# Tuning a minibinder against glutathione S-transferase U20-like

The target was a seed-plant glutathione S-transferase U20-like protein, possibly just one domain of it. The site was a mostly helical surface where aliphatic and aromatic side chains lay beside polar and charged ones.

Target sequence: IDASGSLTWRVKGEAQVAAKNEFITQLKLLEDELAENPFFGGETFGYMDVVFVSFASWFYAYEKSANFSIEEECPRLTAWKKRCMERESVSKNIPEPEKIYEYLCSIKRNWNME

Starting binder, 76 residues: SSLDDILIQFLESSDFSEDAVEEIKKLIKIIDSGSSDEEEKDKALEKFLKILEKQLESNGGGNIPQIILSIILKFL

Here is the predicted structure of the unmutated complex.
Amino acid sequence: IDASGSLTWRVKGEAQVAAKNEFITQLKLLEDELAENPFFGGETFGYMDVVFVSFASWFYAYEKSANFSIEEECPRLTAWKKRCMERESVSKNIPEPEKIYEYLCSIKRNWNME
Amino acid sequence: SSLDDILIQFLESSDFSEDAVEEIKKLIKIIDSGSSDEEEKDKALEKFLKILEKQLESNGGGNIPQIILSIILKFL
Repeated sequence: IDASGSLTWRVKGEAQVAAKNEFITQLKLLEDELAENPFFGGETFGYMDVVFVSFASWFYAYEKSANFSIEEECPRLTAWKKRCMERESVSKNIPEPEKIYEYLCSIKRNWNME
Repeated sequence: SSLDDILIQFLESSDFSEDAVEEIKKLIKIIDSGSSDEEEKDKALEKFLKILEKQLESNGGGNIPQIILSIILKFL
């Protein structure tokens, strides 16, 4: 199954709950891949951390759309995100979480017009 | 490495233009270099993040995170 974070914000009701639960399962698998390392690059920040932190910038929007907490479900992944954000080149270049949520809402409005 | 293969699959499956894919590959080499030039790495990181952000906006925002997760899970 390819259920993903995009389904948590694209659907509503019982389908959204199912998409949320599948997304949480996938996040836990990602968290397990981090294992005991501080970064996906191992002991140091690498390019896979760049890719995943851009994905993690959407965490707030997903949480708000489906009313759950990634910090509660995946505390090690949340700690990893905070470590990445300590790098100024990351924190300066990640959009504000609320702006990402507003962008998500605008996308949902466009789909409803279809 | 296996992580390099994951990234290549992500780029091929994500509707990035060929120009964007080539730029991302160049940026990755700078970021992963053994060099201690942190300014060059930070500039490359910034460009990489901007390319990813632009792609998310172009594709309606939802497909890139899904694609990343499915690629990661394929190699876990």

All structures and binding effects here came from computer models of the interface, not from measurements. Each candidate was built on the working design, meaning the best one so far, and compared with it.

## 1. I6D

I6D left predicted binding essentially unchanged. Neither Ile nor Asp at this position in the binder's first helix touched the target consistently, which probably explains the tolerance. Elsewhere, binder Asp4 lost its hydrogen bonds to target Tyr47, while binder Leu56 gained packing against target Tyr103. The starting sequence remained the working design.

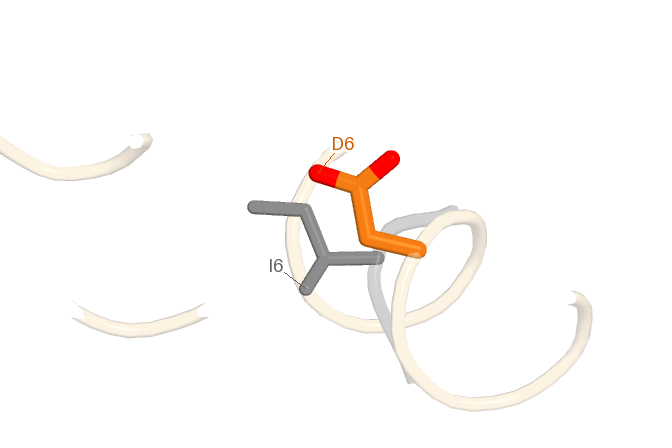
I6D, with the old side chain in gray and the new one in orange; target residues, blue in the close-ups, are too distant to appear here. In every panel, a dashed line is a polar contact in that particular model; the text counts only contacts that most of the models share.

## 2. D4W and I31T

Together, D4W and I31T were predicted to impair binding. Binder Asp4 had hydrogen-bonded to target Tyr47, and Ile31 in helix 2 had packed against target Gly46 and Tyr47. The candidate had no reliable modelled placement and was dropped. A bulky indole or a smaller, polar threonine could each have disturbed the fit around Tyr47.

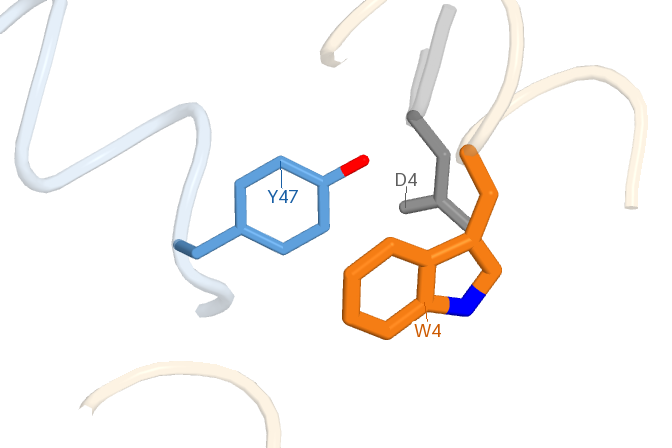
D4W beside target Tyr47, with the candidate overlaid on the earlier pose.

## 3. E46Y

With E46Y, the modelled interaction got weaker. Binder Glu46, in helix 3, had rested against target Asn93. The tyrosine version could not be positioned with confidence, but a rigid ring may suit this polar spot less than a flexible acid. Glu46 stayed.

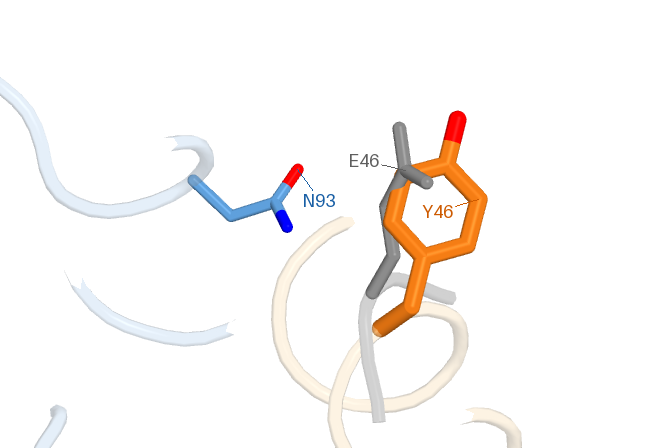
E46Y and target Asn93.

## 4. E46R

E46R was expected to hurt as well, and was discarded. Arginine offered a long, flexible chain of opposite charge where glutamate had met target Asn93, and the binding mode became uncertain. With the tyrosine result, this suggested that glutamate's size, charge or both mattered here.

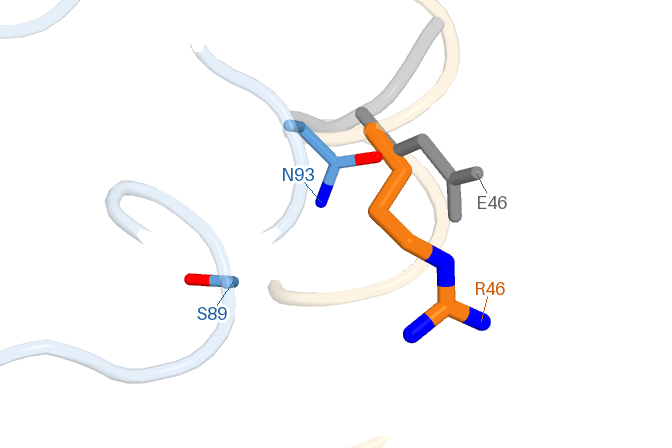
E46R near target Ser89 and Asn93.

## 5. D32I and L76M

The candidate carrying D32I and L76M was predicted to bind more weakly. Binder Asp32 had lain against target Tyr47, and the terminal Leu76 against target Leu29, Leu30 and Glu33. No dependable pose emerged, so the loss could not be traced to either the removed charge or the more flexible terminal side chain. Neither change was kept.

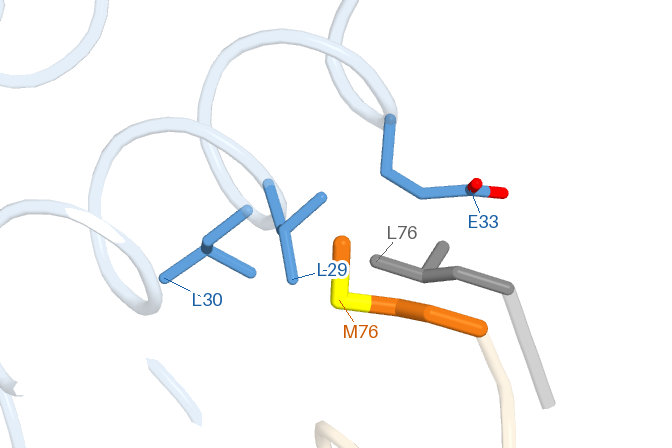
L76M beside target Leu29, Leu30 and Glu33.

## 6. L56I

L56I was predicted to improve binding and entered the working design. Leu56, in the binder's third helix, had made a backbone hydrogen bond to target Tyr103, whereas Ile56 had no persistent target contact. The contacts did not explain the gain. Branching closer to the backbone may have altered the binder's local shape.

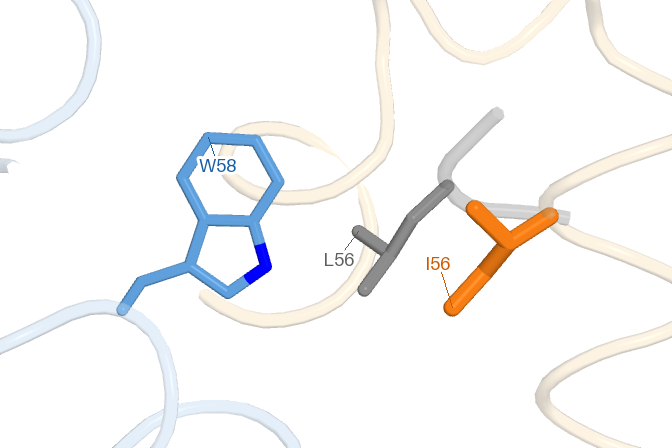
L56I and target Trp58.

## 7. I28E

I28E was predicted to diminish binding. Binder Ile28, in helix 2, had packed on target Tyr47, and with glutamate the complex had no trustworthy arrangement. A carboxylate is costly to shield from water, which may have made it a poor neighbor for that ring. The change was rejected.

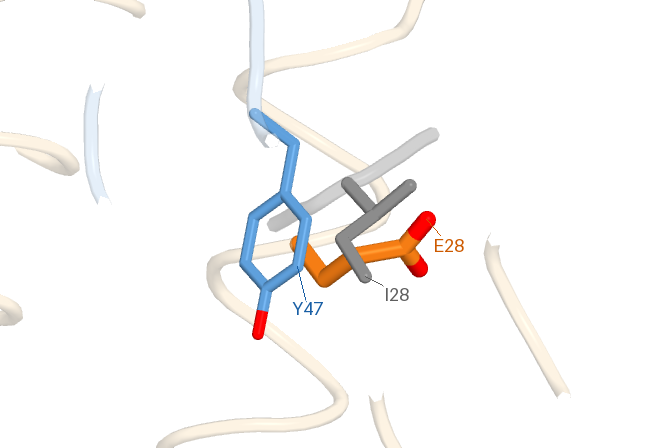
I28E next to target Tyr47.

## 8. E46D, I64M and P65K

Combining E46D, I64M and P65K made the modelled interaction much weaker. In the working design, binder Glu46 touched target Ser89, binder Pro65 lay against target Trp58, and binder Ile64 had no regular partner. The new contacts could not be modelled reliably. A shorter acid or a charge beside an aromatic ring might have contributed, but no change was isolated, and all were dropped.

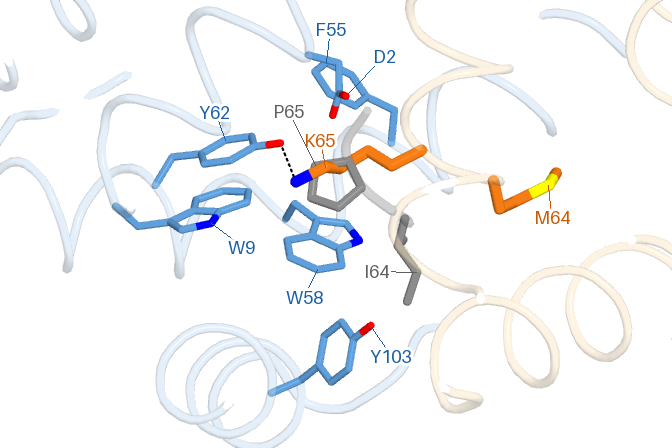
P65K and I64M with target residues including Phe55, Trp58 and Tyr62.

## 9. D42H

On its own, D42H was predicted to impair binding severely. Binder Asp42, in helix 3, had formed a salt bridge with target Arg87 and a hydrogen bond with target Ser89. The histidine candidate lacked a credible pose. Being larger and mostly neutral, histidine probably could not replace that charge pairing, and Asp42 was retained.

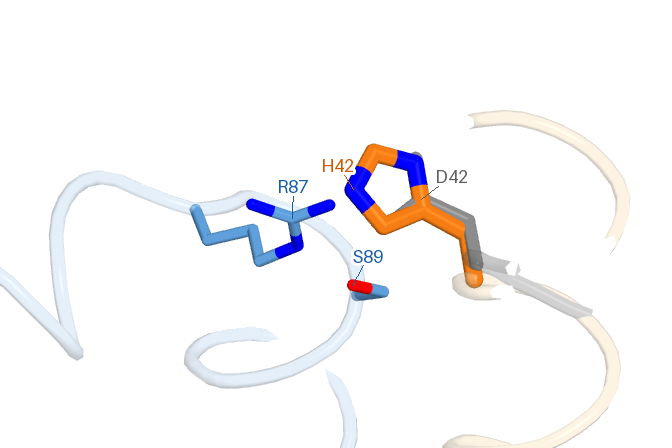
D42H near target Arg87 and Ser89, overlaid on the earlier pose.

## 10. L52I and L76Q

With L52I and L76Q, the binder was predicted to bind more tightly, and both were carried forward. Binder Leu52 had packed on target Val50, and isoleucine reached Val51 too, plausibly a closer fit to this nonpolar patch. Binder Gln76 kept contact with target Leu29 but gave up Leu30 and Glu33. Binder Glu46 also gained a hydrogen bond to target Asn93. Either change could have supplied the benefit.

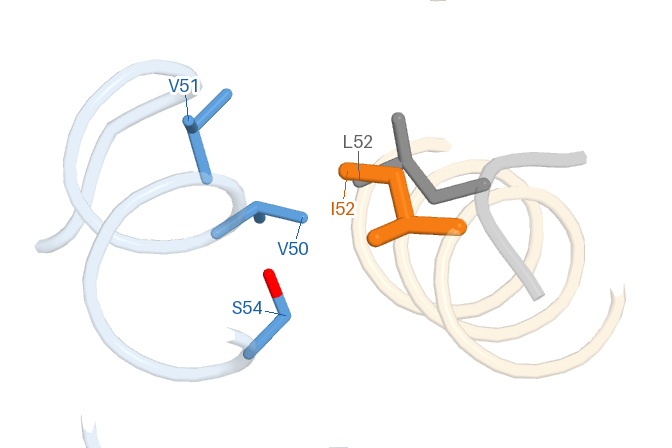
L52I with target Val50, Val51 and Ser54.

## 11. L3Y, G61V and P65Q

L3Y, G61V and P65Q together were predicted to boost binding, giving a new working design. Near the binder's N terminus, Tyr3 kept leucine's contact with target Met48, added packing on Tyr47 and hydrogen-bonded to Glu33. In a binder loop, Gly61 had only grazed target Trp58 and Tyr103, whereas valine packed on Phe55 and Trp58.

Binder Gln65, in helix 4, preserved proline's contact with target Phe55 and added a hydrogen bond to Gln26. Each new side chain offered extra packing or a polar partner, so the credit could not be divided.

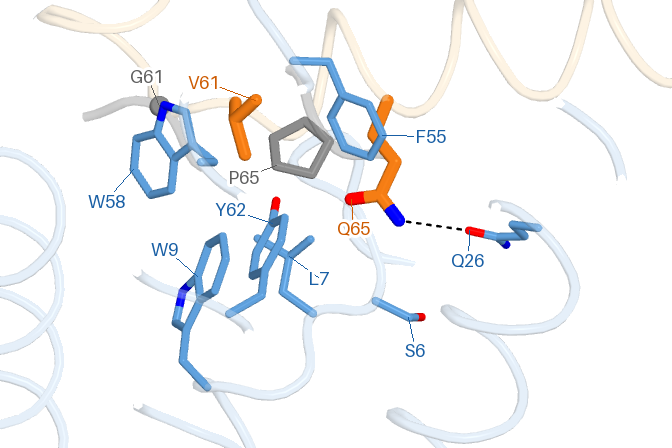
P65Q and G61V among target residues including Trp9, Gln26, Phe55 and Trp58.

## 12. I28A

The modelled interaction got stronger with I28A, which was adopted. Binder Ala28 still touched target Tyr47, as isoleucine had. Binder Tyr3 gained packing on target Phe40 and a backbone hydrogen bond to Tyr47, and binder Ile6 reached target Met48, although some packing elsewhere was lost. A small nonpolar group may have let this region settle better, without the charge that glutamate had brought.

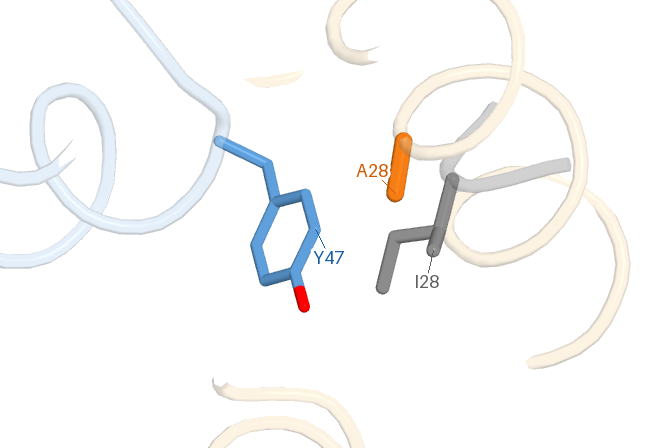
I28A beside target Tyr47.

## 13. D42N, Q66R and I68A

The set D42N, Q66R and I68A was expected to hurt badly and was not kept. Binder Asn42 hydrogen-bonded to target Arg87 and Ser89, but lacked aspartate's salt bridge. In helix 4, binder Gln66 had touched target Asp2, while arginine merely brushed Ile1. Binder Ala68 lost isoleucine's packing on target Val51, Phe52 and Phe55. Both the missing charge and the lost nonpolar contact were plausible causes.

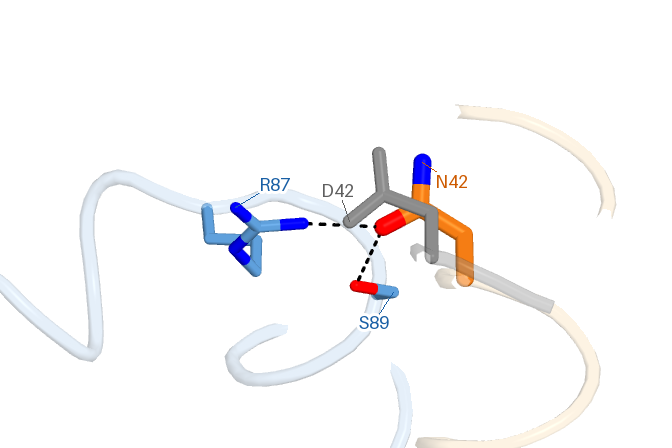
D42N with target Arg87 and Ser89.

## 14. D4I, K50S and E53V

A candidate with D4I, K50S and E53V was predicted to bind far more weakly, so the working design stood. Binder Ile4 packed on target Tyr47 and kept the backbone hydrogen bond, but lost aspartate's other hydrogen bond to it. Its neighbor Tyr3 lost packing on target Glu33 and Phe40.

In helix 3, binder Ser50 hardly reached target Asn93, where lysine had packed. Binder position 53 stayed marginal to the interface with either side chain. The damage could have come from either region.

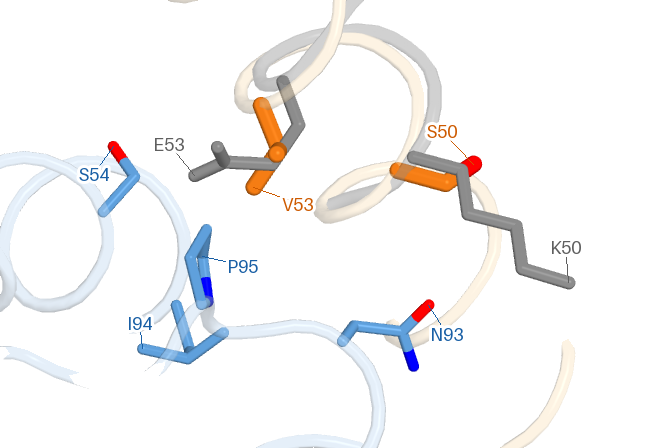
E53V and K50S near target Ser54, Asn93, Ile94 and Pro95.

## 15. E38Y, E46S and F75H

E38Y, E46S and F75H were jointly predicted to diminish binding sharply, and were discarded. Binder Glu38, in helix 3, had formed a salt bridge with target Arg87, while tyrosine found no lasting partner. Binder Ser46 still hydrogen-bonded to target Asn93 but lacked glutamate's packing. Binder Phe75 had lain against target Glu33 and Phe52, whereas the more polar histidine only skimmed Glu33. The binder also shifted on the target, perhaps because contacts had weakened at separate points.

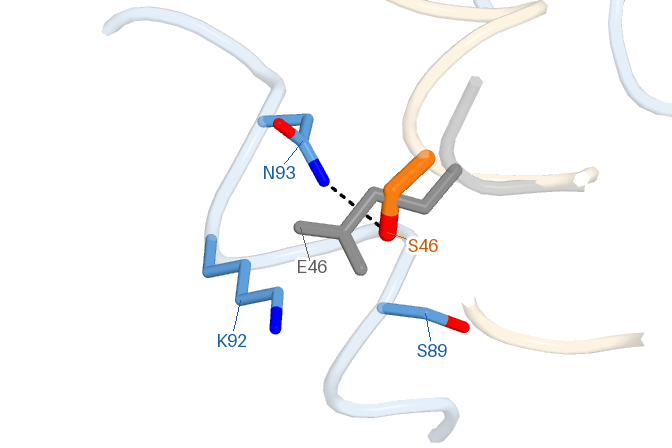
E46S with target Ser89, Lys92 and Asn93.

## 16. I72M and Q76M

With I72M and Q76M, the modelled interaction became much weaker, and neither was adopted. Binder Ile72, in helix 4, had nestled among target Leu29, Leu30, Phe52 and Phe55, but methionine made only glancing contact with Leu30 and Phe55. Binder Met76 touched target Leu29, as glutamine had. Poorer filling of the hydrophobic patch at position 72 seemed the likelier cause, though it was not tested alone.

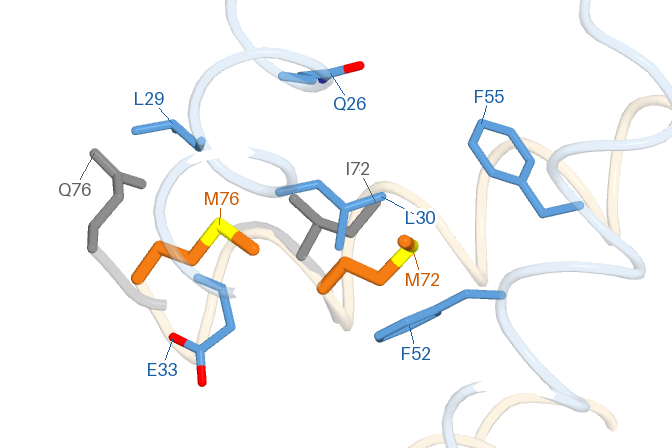
I72M and Q76M with target residues including Leu29, Leu30, Phe52 and Phe55.

## The best design and what the target favors

Candidate 12 was the best overall, carrying L3Y, I28A, L52I, L56I, G61V, P65Q and L76Q. It had a confidently modelled interface and was predicted to bind far more tightly than the start.

Final sequence: SSYDDILIQFLESSDFSEDAVEEIKKLAKIIDSGSSDEEEKDKALEKFLKIIEKQIESNGVGNIQQIILSIILKFQ

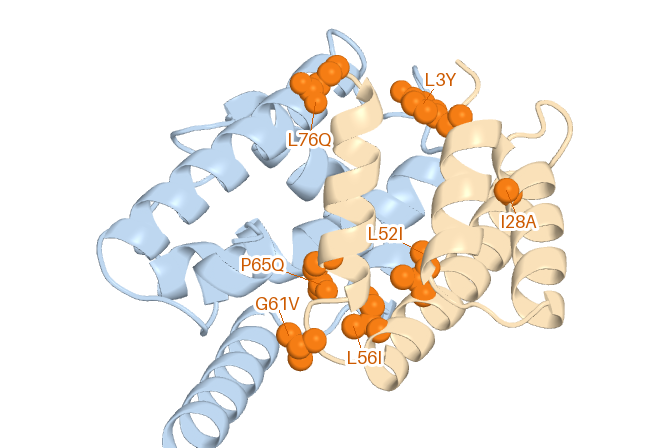
The final complex, with the target in pale blue, the binder in pale orange and side chains that differ from the start as orange spheres.

The predictions favored a nonpolar center, with binder Phe48, Leu49 and Ile52 over target Val50 and Val51, and binder Ile68, Leu69, Ile72 and Phe75 over the patch around target Phe52 and Phe55. Binder Val61, Gln65 and Gln76 belonged to favorable combinations, while Ile56 helped for reasons the contacts did not reveal.

Around target Tyr47, the models favored a small nonpolar residue at binder position 28, alongside Tyr3 and a hydrogen-bonding Asp4. At the polar edge, they favored acids at binder positions 38 and 42 facing target Arg87, and glutamate at 46 beside target Asn93.

The clearest things to avoid, each predicted to hurt alone, were glutamate at binder position 28, histidine at 42, and tyrosine or arginine at 46. Removing the charge at 38 or loosening the packing at 68, 72 or 75 also looked unfavorable, though that evidence came only from combined changes.